# Fitting a nanobody to a CRM domain

The starting design is a nanobody that sits against two loops and a helix of its target, a CRM domain-containing protein from Verrucomicrobiota. Every verdict on binding here comes from a prediction about the interface, and the structures too are computed rather than measured.

The target sequence: MPTEITGSQKRQLRGLAQKLEPLLKIGKNGLSQAFIKSASETLDLHELVKVRFTEFKDERKELAKQLAEKTDAHLIAIVGHVAVFYRQNSDVEKRKIRLK

The starting nanobody: EVQVVESGGGLVQPGGSLRLSCAASGFTVAFSMIIIGWYRQAPGNQHERVAIIMPADNTLYPDSVKGRFTISRDNAKNTGYLQMNSLKSEDTAVYYCATRSAYDDDEKMKYWGQGTQVTVSS

Predicted structure:
């Protein structure tokens, strides 16, 4: 299994993410199982997803790492209170992003 | 009104274990929505957070204790716990339980216990 994306690929993904709106928010319930399931489903649909921290801002770096681990996604960047995640769809027919 | 009381400290040998308890009372919201952190302070040092448990039981630890310390809670008993294993001399400190409601506007811990001494010495 390829385990890494390259620095160039991360820069590509950050560029693509600039125009995206956060589709998910982490609020007072934290990183709940329901949120993790919703994040995984959102990654299946979009592959590149922004998550906003409206709560637990001091913990956002560690929580973002946990979310990436629990969804088997790459944490691409954290900009302010927003974390960017990437997970390639396992179904080739559903892939929307071509990494260079 | 809100009271937080630690217990379970003591003297142990290196490699030993202790379990600290944090009995909380007086909160007006469900205990599952209470955020609990364990902090420690050795002489001459600032407070260091060694564990935090959040709603949905998300837990975080600094590298200095990861794998050795486990935070948990029993919502029915309004009690938080810190299991400390493989203790080292550098773990010697006064340990404080700190709490807040997830509904508080301020994300700083609000209610602090008086502390319990943990001493690890051969």
């Amino acid at each position: 299994m390829p385990t890494e994306i390259t620095g160039s690929q991360k820069r590509q993904l950050r560029g693509l993410a600039q125009k995206l709106e956060p589709l998910l928010k982490i609020g007072k319930n934290g990183l709940s199982q329901a949120f993790i399931k919703s994040a995984s489903e959102t990654l299946d649909l979009h592959e590149l997803v922004k998550v906003r921290f409206t709560e637990f801002k001091d913990e956002r770096k560690e929580l973002a790492k946990q979310l990436a681990e629990k969804t088997d996604a790459h944490l691409i960047a954290i900009v302010g209170h927003v974390a960017v995640f990437y997970r390639q769809n396992s179904d080739v027919e559903k892939r929307k992003i071509r990494l260079k | 009104e809100v009271q937080v009381v630690e217990s379970g400290g003591g003297l142990v040998q290196p490699g030993g274990s202790l379990r600290l308890s944090c009995a909380a009372s007086g909160f007006t919201v469900a205990f599952s929505m209470i955020i609990i952190g364990w902090y420690r302070q050795a002489p001459g040092n600032q407070h260091e957070r060694v564990a935090i448990i959040m709603p949905a039981d998300n837990t975080l630890y600094p590298d200095s204790v990861k794998g050795r310390f486990t935070i948990s809670r029993d919502n029915a008993k309004n009690t938080g716990y810190l299991q400390m294993n493989s203790l080292k001399s550098e773990d010697t400190a006064v340990y404080y339980c700190a709490t807040r409601s997830a509904y508080d506007d301020d994300e700083k811990m609000k209610y602090w216990g008086q502390g319990t001494q943990v001493t690890v010495s051969s």

Residues are numbered sequentially along each chain, without an antibody numbering scheme. The nanobody's I35, M54 and P55 gather around the target's F56, while its M33, A102 and Y103 meet the target's K28. Its CDR2 loop runs from the target's N29, L31 and S32 to the helix carrying E62 and Q66. Framework residue R49 forms a salt bridge with the target's E59, and E107 in CDR3 lies beside the same acidic loop.

## The target loop around K28 and N29

What happens with P to M at position 55, where the CDR2 proline rests against the target's N29 and F56? The change is disfavored by the calculation, so the starting design remains the incumbent, the best design so far. The variant has no reliably predicted placement on the target. Proline is compact and restrains the backbone, and a flexible methionine may fail to hold the loop in shape.

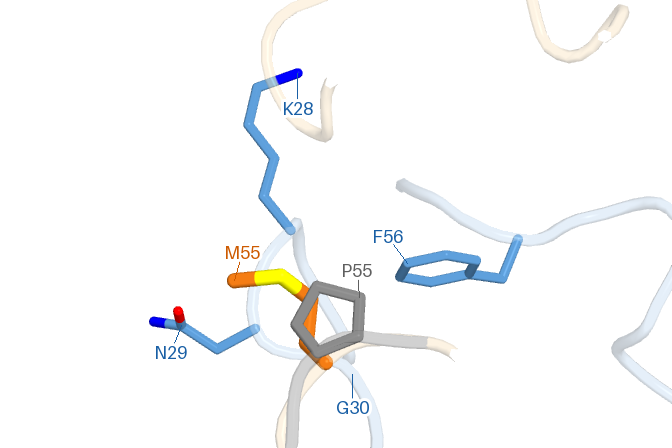
P to M at position 55 is overlaid on the earlier pose, with the old side chain gray, the new one orange, and target residues K28, N29, G30 and F56 blue. In every panel, a dashed line is a polar contact in that particular model; the text goes by what most predictions agree on, which may be fewer bonds.

The nanobody's A102 hydrogen-bonds through its backbone to the target's K28, so how does A to W at position 102 fare? The calculation strongly disfavors it. No dependable binding arrangement emerges, possibly because the large indole ring keeps CDR3 from approaching the lysine.

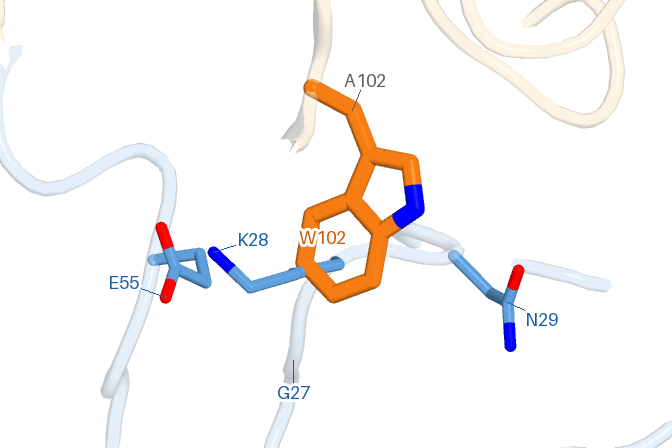
A to W at position 102 is laid onto the earlier pose beside target residues G27, K28, N29 and E55.

What about A to G at position 102 together with Y to H at position 103, replacing that same alanine and the tyrosine that leans on the target's K28? This pair is disfavored, and its position on the target is uncertain. Glycine could loosen the loop, and histidine offers less surface to the lysine's carbon chain, but the round cannot separate these effects.

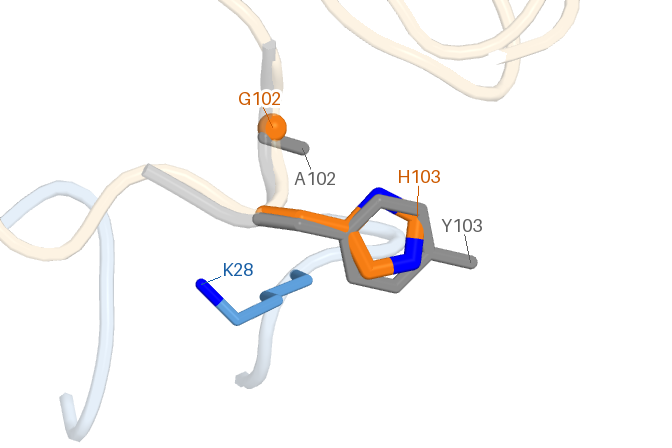
A to G at position 102 and Y to H at position 103 appear with the target's K28.

## The acidic loop and the neighboring helix

The nanobody's L60 lies against the target's E59 and E62. Its E107 hydrogen-bonds to the backbone of target F56, close to the like charges of E55, D58 and E59. What follows from L to G at position 60 plus E to S at position 107?

The calculation has no real preference, and the incumbent stays. G60 only grazes the target's E62, and S107 its D58. Elsewhere, the nanobody's I52 and M54 settle against target E59, M54 also reaches target L63, and A56 leaves target S32. The new packing and reduced charge repulsion may offset the lost contacts.

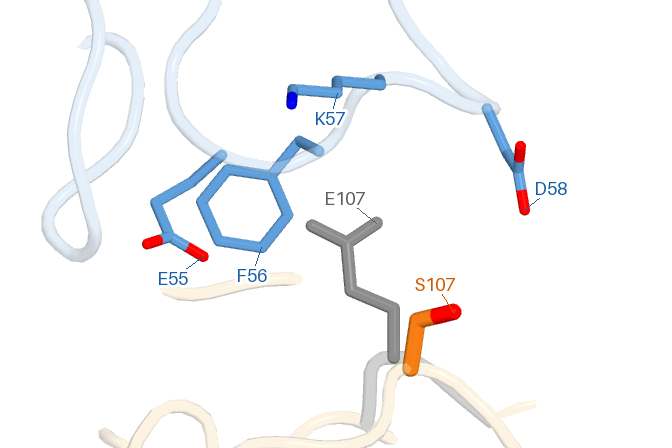
E to S at position 107 is shown beside target residues E55, F56, K57 and D58.

How does the same spot over the target's E59 and E62 respond to L to Y at position 60? Tyrosine is heavily disfavored by the calculation. There is no trustworthy pose to inspect, though a long, rigid aromatic side chain plausibly crowds the helix.

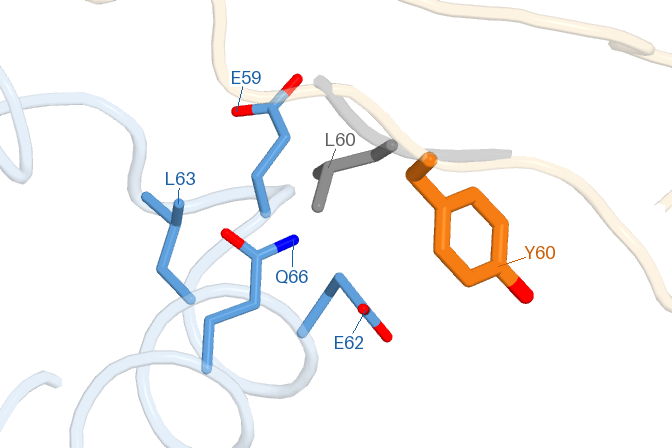
L to Y at position 60 is drawn with target residues E59, E62, L63 and Q66.

The nanobody's I52 just brushes the target's E59, and its R100 is similarly light on F56. Does I to F at position 52 with R to K at position 100 make a difference? The pair is neither favored nor disfavored, and it is not kept.

F52 presses against target E59, K100 finds no lasting partner, and M54 gains contact with target L63. Meanwhile E107 loses its hydrogen bond to the target's F56 but also its closeness to E55 and E59. These gains and losses may roughly cancel.

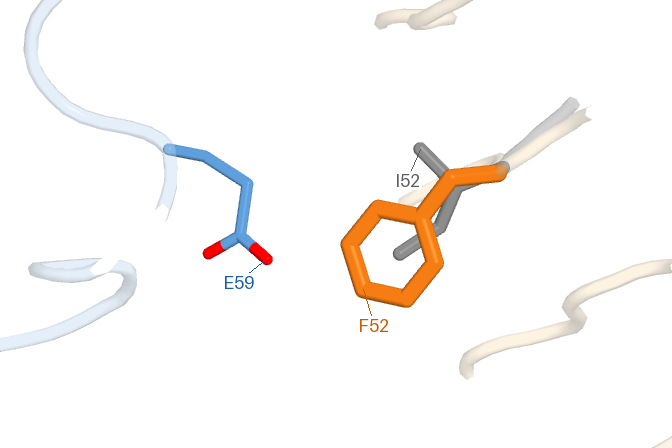
I to F at position 52 is shown next to the target's E59.

## CDR2 across L31, F56 and the helix

Can a different ring take the proline's place against the target's N29 and F56, with P to W at position 55? The calculation disfavors this by a wide margin and cannot place the nanobody with any certainty. As with methionine, the likely problem is extra bulk combined with the loss of proline's backbone restraint.

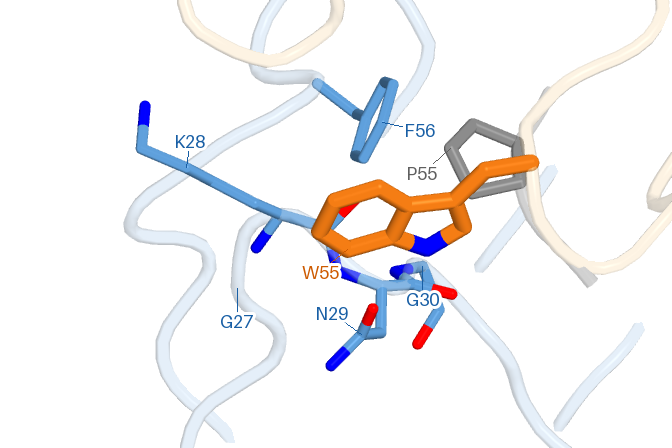
P to W at position 55 is overlaid on the earlier pose near target residues K28, N29, G30 and F56.

In CDR1, A30 has no steady contact with the target, while N58 in CDR2 lies against the target's L31 and hydrogen-bonds to its backbone. What comes of A to S at position 30 and N to T at position 58? The pair is strongly favored by the calculation, and both changes carry forward in a new incumbent.

S30 still has no regular partner, and T58 makes only glancing contact with the target's L31, L63 and Q66, without the old hydrogen bond. The contacts do not explain the gain, and neither change can be credited alone.

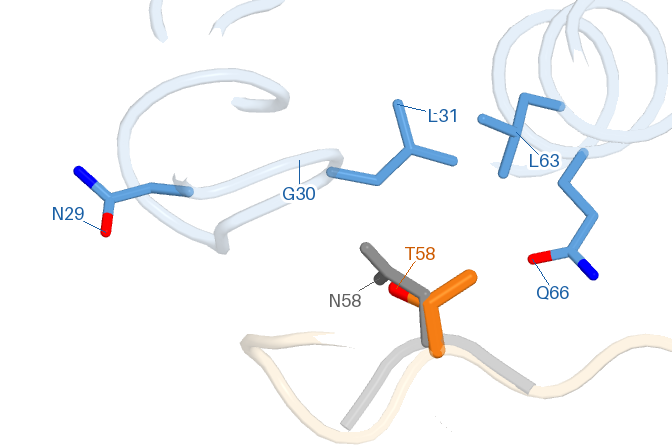
N to T at position 58 appears among target residues N29, G30, L31, L63 and Q66.

The nanobody's M54 rests on the target's F56, so what does M to F at position 54 do? It is strongly disfavored against the new incumbent, and no convincing complex is predicted. Aromatic rings can stack well, but they need room and a suitable angle, which this site may not offer.

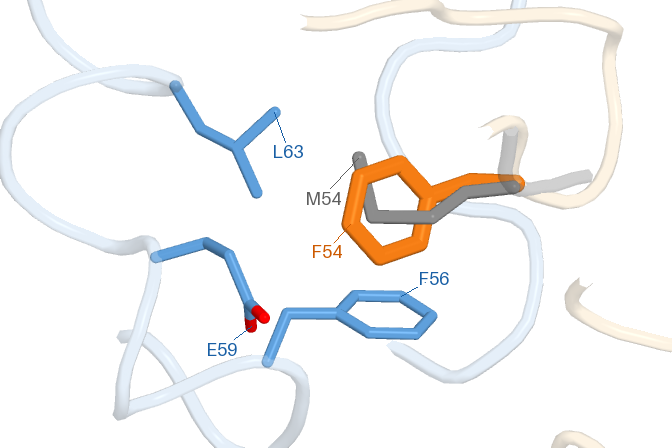
M to F at position 54 is shown with target residues F56, E59 and L63.

What if P to Y at position 55 comes with A to L at position 56, altering both the proline on the target's N29 and F56 and the alanine on its S32? The calculation sharply disfavors the combination, leaving the binding geometry unresolved. Both residues grow, which suggests crowding at this turn of CDR2, although the share of each is unknown.

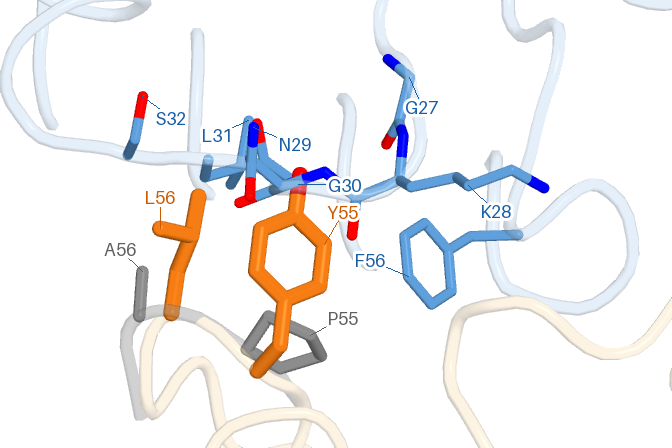
P to Y at position 55 and A to L at position 56 are laid onto the earlier pose near target residues including N29, S32 and F56.

Does shape alone matter against the target's E59 and E62, as in L to I at position 60? Isoleucine is favored by the calculation and joins the incumbent. It keeps those contacts and adds the target's L63, while the nanobody's E107 is no longer close to the like charge of target E59. Branching nearer the backbone may fit the helix better without adding bulk.

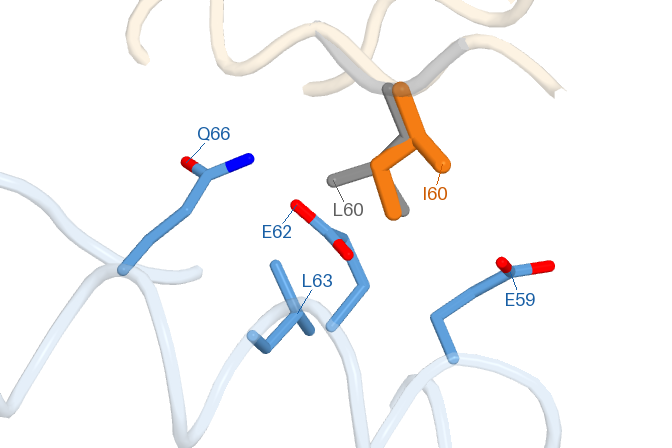
L to I at position 60 is drawn beside target residues E59, E62, L63 and Q66.

## The helix edge and the loops facing CDR3

In this incumbent, I60 meets the target's E59, E62 and L63, and A102 only skims its K28. How do I to Y at position 60 and A to D at position 102 fare together? They are strongly disfavored, with no reliable pose. Tyrosine at position 60 has already done poorly alone and could account for the result, so the aspartate's effect is unclear.

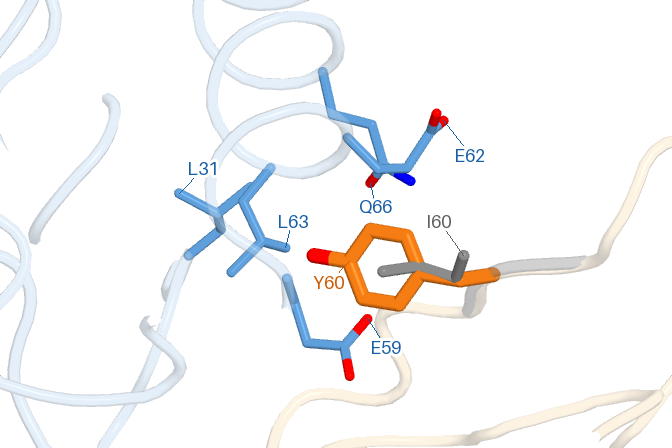
I to Y at position 60 is overlaid on the earlier pose with target residues L31, E59, E62, L63 and Q66.

And A to H at position 102 by itself, in place of that faint contact with the target's K28? The calculation heavily disfavors histidine and gives no settled arrangement for the complex. Together with the tryptophan result, this suggests that the position has little room for a ring, however lightly alanine touches the target.

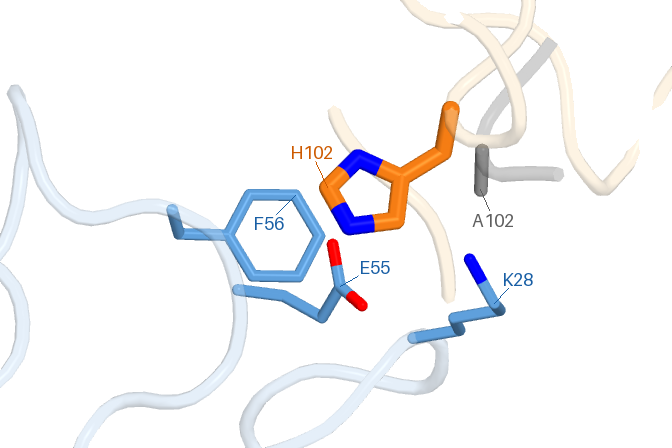
A to H at position 102 appears with target residues K28, E55 and F56.

The nanobody's E107 now lies against the target's F56 and hydrogen-bonds to the backbone of F56 and K57, with the acidic E55 and D58 nearby. What is the effect of E to F at position 107? It is disfavored by a large margin.

F107 makes only marginal contact with the target's E55 and F56. The charge repulsion is gone, but so are the hydrogen bonds. Since serine is tolerated here in an earlier paired change, the trouble may be a bulky, nonpolar ring at a polar site as much as the missing bonds.

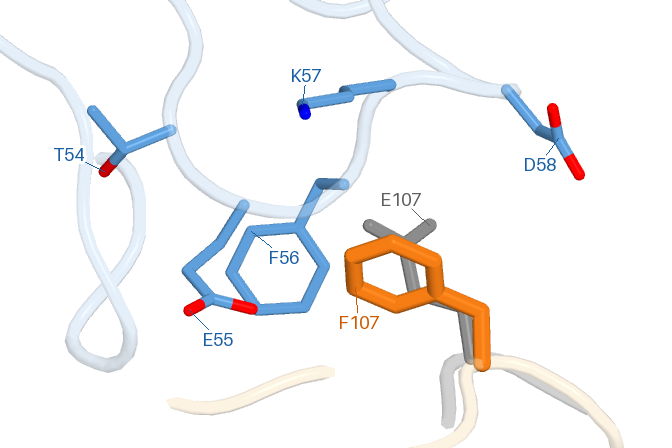
E to F at position 107 is shown along the target stretch from T54 to D58.

## Around F56, E59 and S32

How does M to L at position 54 work out, where methionine lies on the target's F56? The calculation favors leucine, and the change is carried forward. L54 holds on to F56 and also reaches the target's L63. A compact, branched side chain probably suits this hydrophobic patch better than flexible methionine or bulky phenylalanine. The gain comes even though the nanobody's K66 now sits near another positive charge, the target's K65.

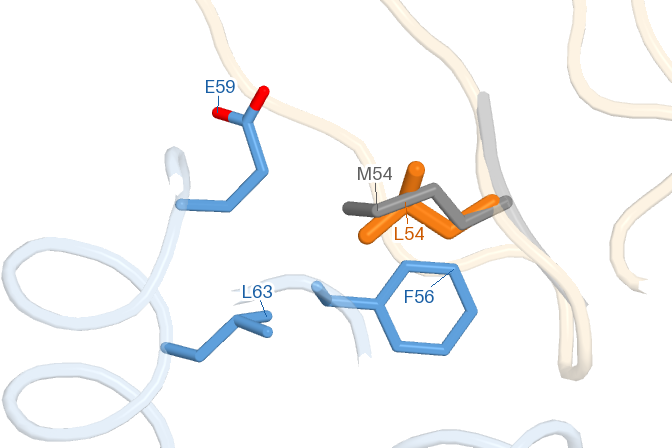
M to L at position 54 is drawn with target residues F56, E59 and L63.

The nanobody's I52 scarcely reaches the target's E59, while its E107 hydrogen-bonds to the backbone of target F56, K57 and D58. What does this acidic loop make of I to R at position 52 plus E to R at position 107? The two arginines are strongly disfavored by the calculation.

Both form salt bridges, R52 with target E59 and R107 with target D58, and T58 gains packing against target L63. However, the nanobody's R49 loses its own bridge to E59, and the glutamate's backbone bonds disappear. The new charge pairs seem to displace better interactions, though neither change is tested alone.

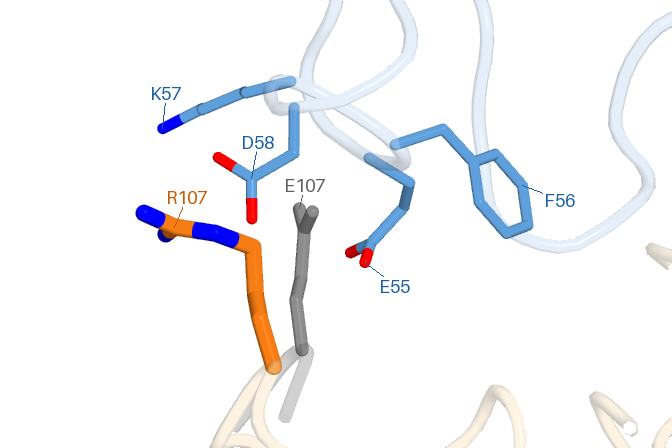
E to R at position 107 appears beside target residues E55, F56, K57 and D58.

What happens with A to M at position 56, where the alanine sits against the target's S32? The calculation disfavors it strongly. M56 keeps that contact and adds the target's N29, so the contacts alone do not explain the drop. A long side chain may strain the close fit against this polar loop.

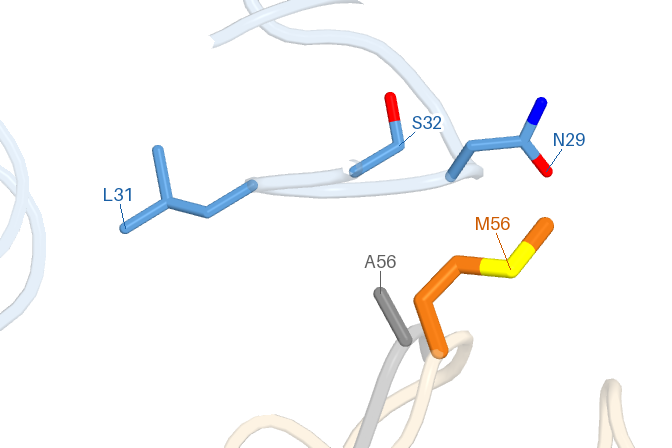
A to M at position 56 is shown with target residues N29, L31 and S32.

## The interface as a whole

The best design of the series combines A to S at position 30, M to L at position 54, N to T at position 58 and L to I at position 60. It is strongly favored over the start, and its interface is predicted with confidence.

Its sequence: EVQVVESGGGLVQPGGSLRLSCAASGFTVSFSMIIIGWYRQAPGNQHERVAIILPADTTIYPDSVKGRFTISRDNAKNTGYLQMNSLKSEDTAVYYCATRSAYDDDEKMKYWGQGTQVTVSS

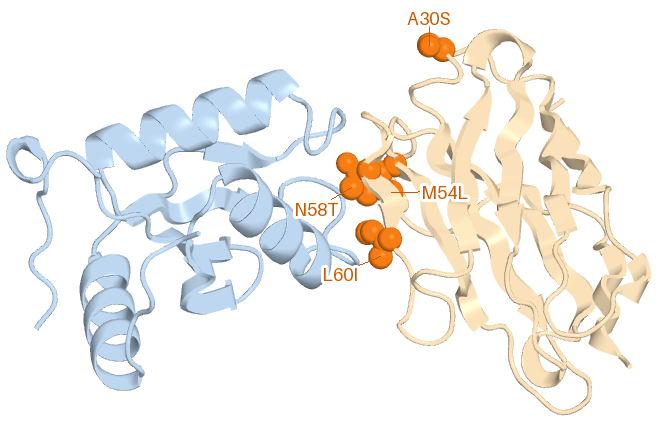
The whole final complex shows the target in pale blue and the nanobody in pale orange, with side chains that differ from the start as orange spheres.

The predictions favor a binder that covers the target's F56 and the adjacent helix with medium-sized aliphatic side chains, leucine at position 54 and isoleucine at 60, alongside the untested I35. They prefer proline at 55 and alanine at 56 and 102, where the nanobody meets the target loop from K28 to S32. Serine at 30 and threonine at 58 are favored as a pair, for reasons the contacts leave open.

The preferred model also keeps M33 and Y103 against the target's K28, the backbone of T59 bonded to its Q66, and R49 paired with its E59. Glutamate at 107 bonds to the backbone of the acidic loop despite the nearby like charges. The predictions argue against aromatic rings at 54, 55, 60, 102 and 107, long side chains at 55 and 56, and paired arginines at 52 and 107, whose new salt bridges come at the expense of existing interactions.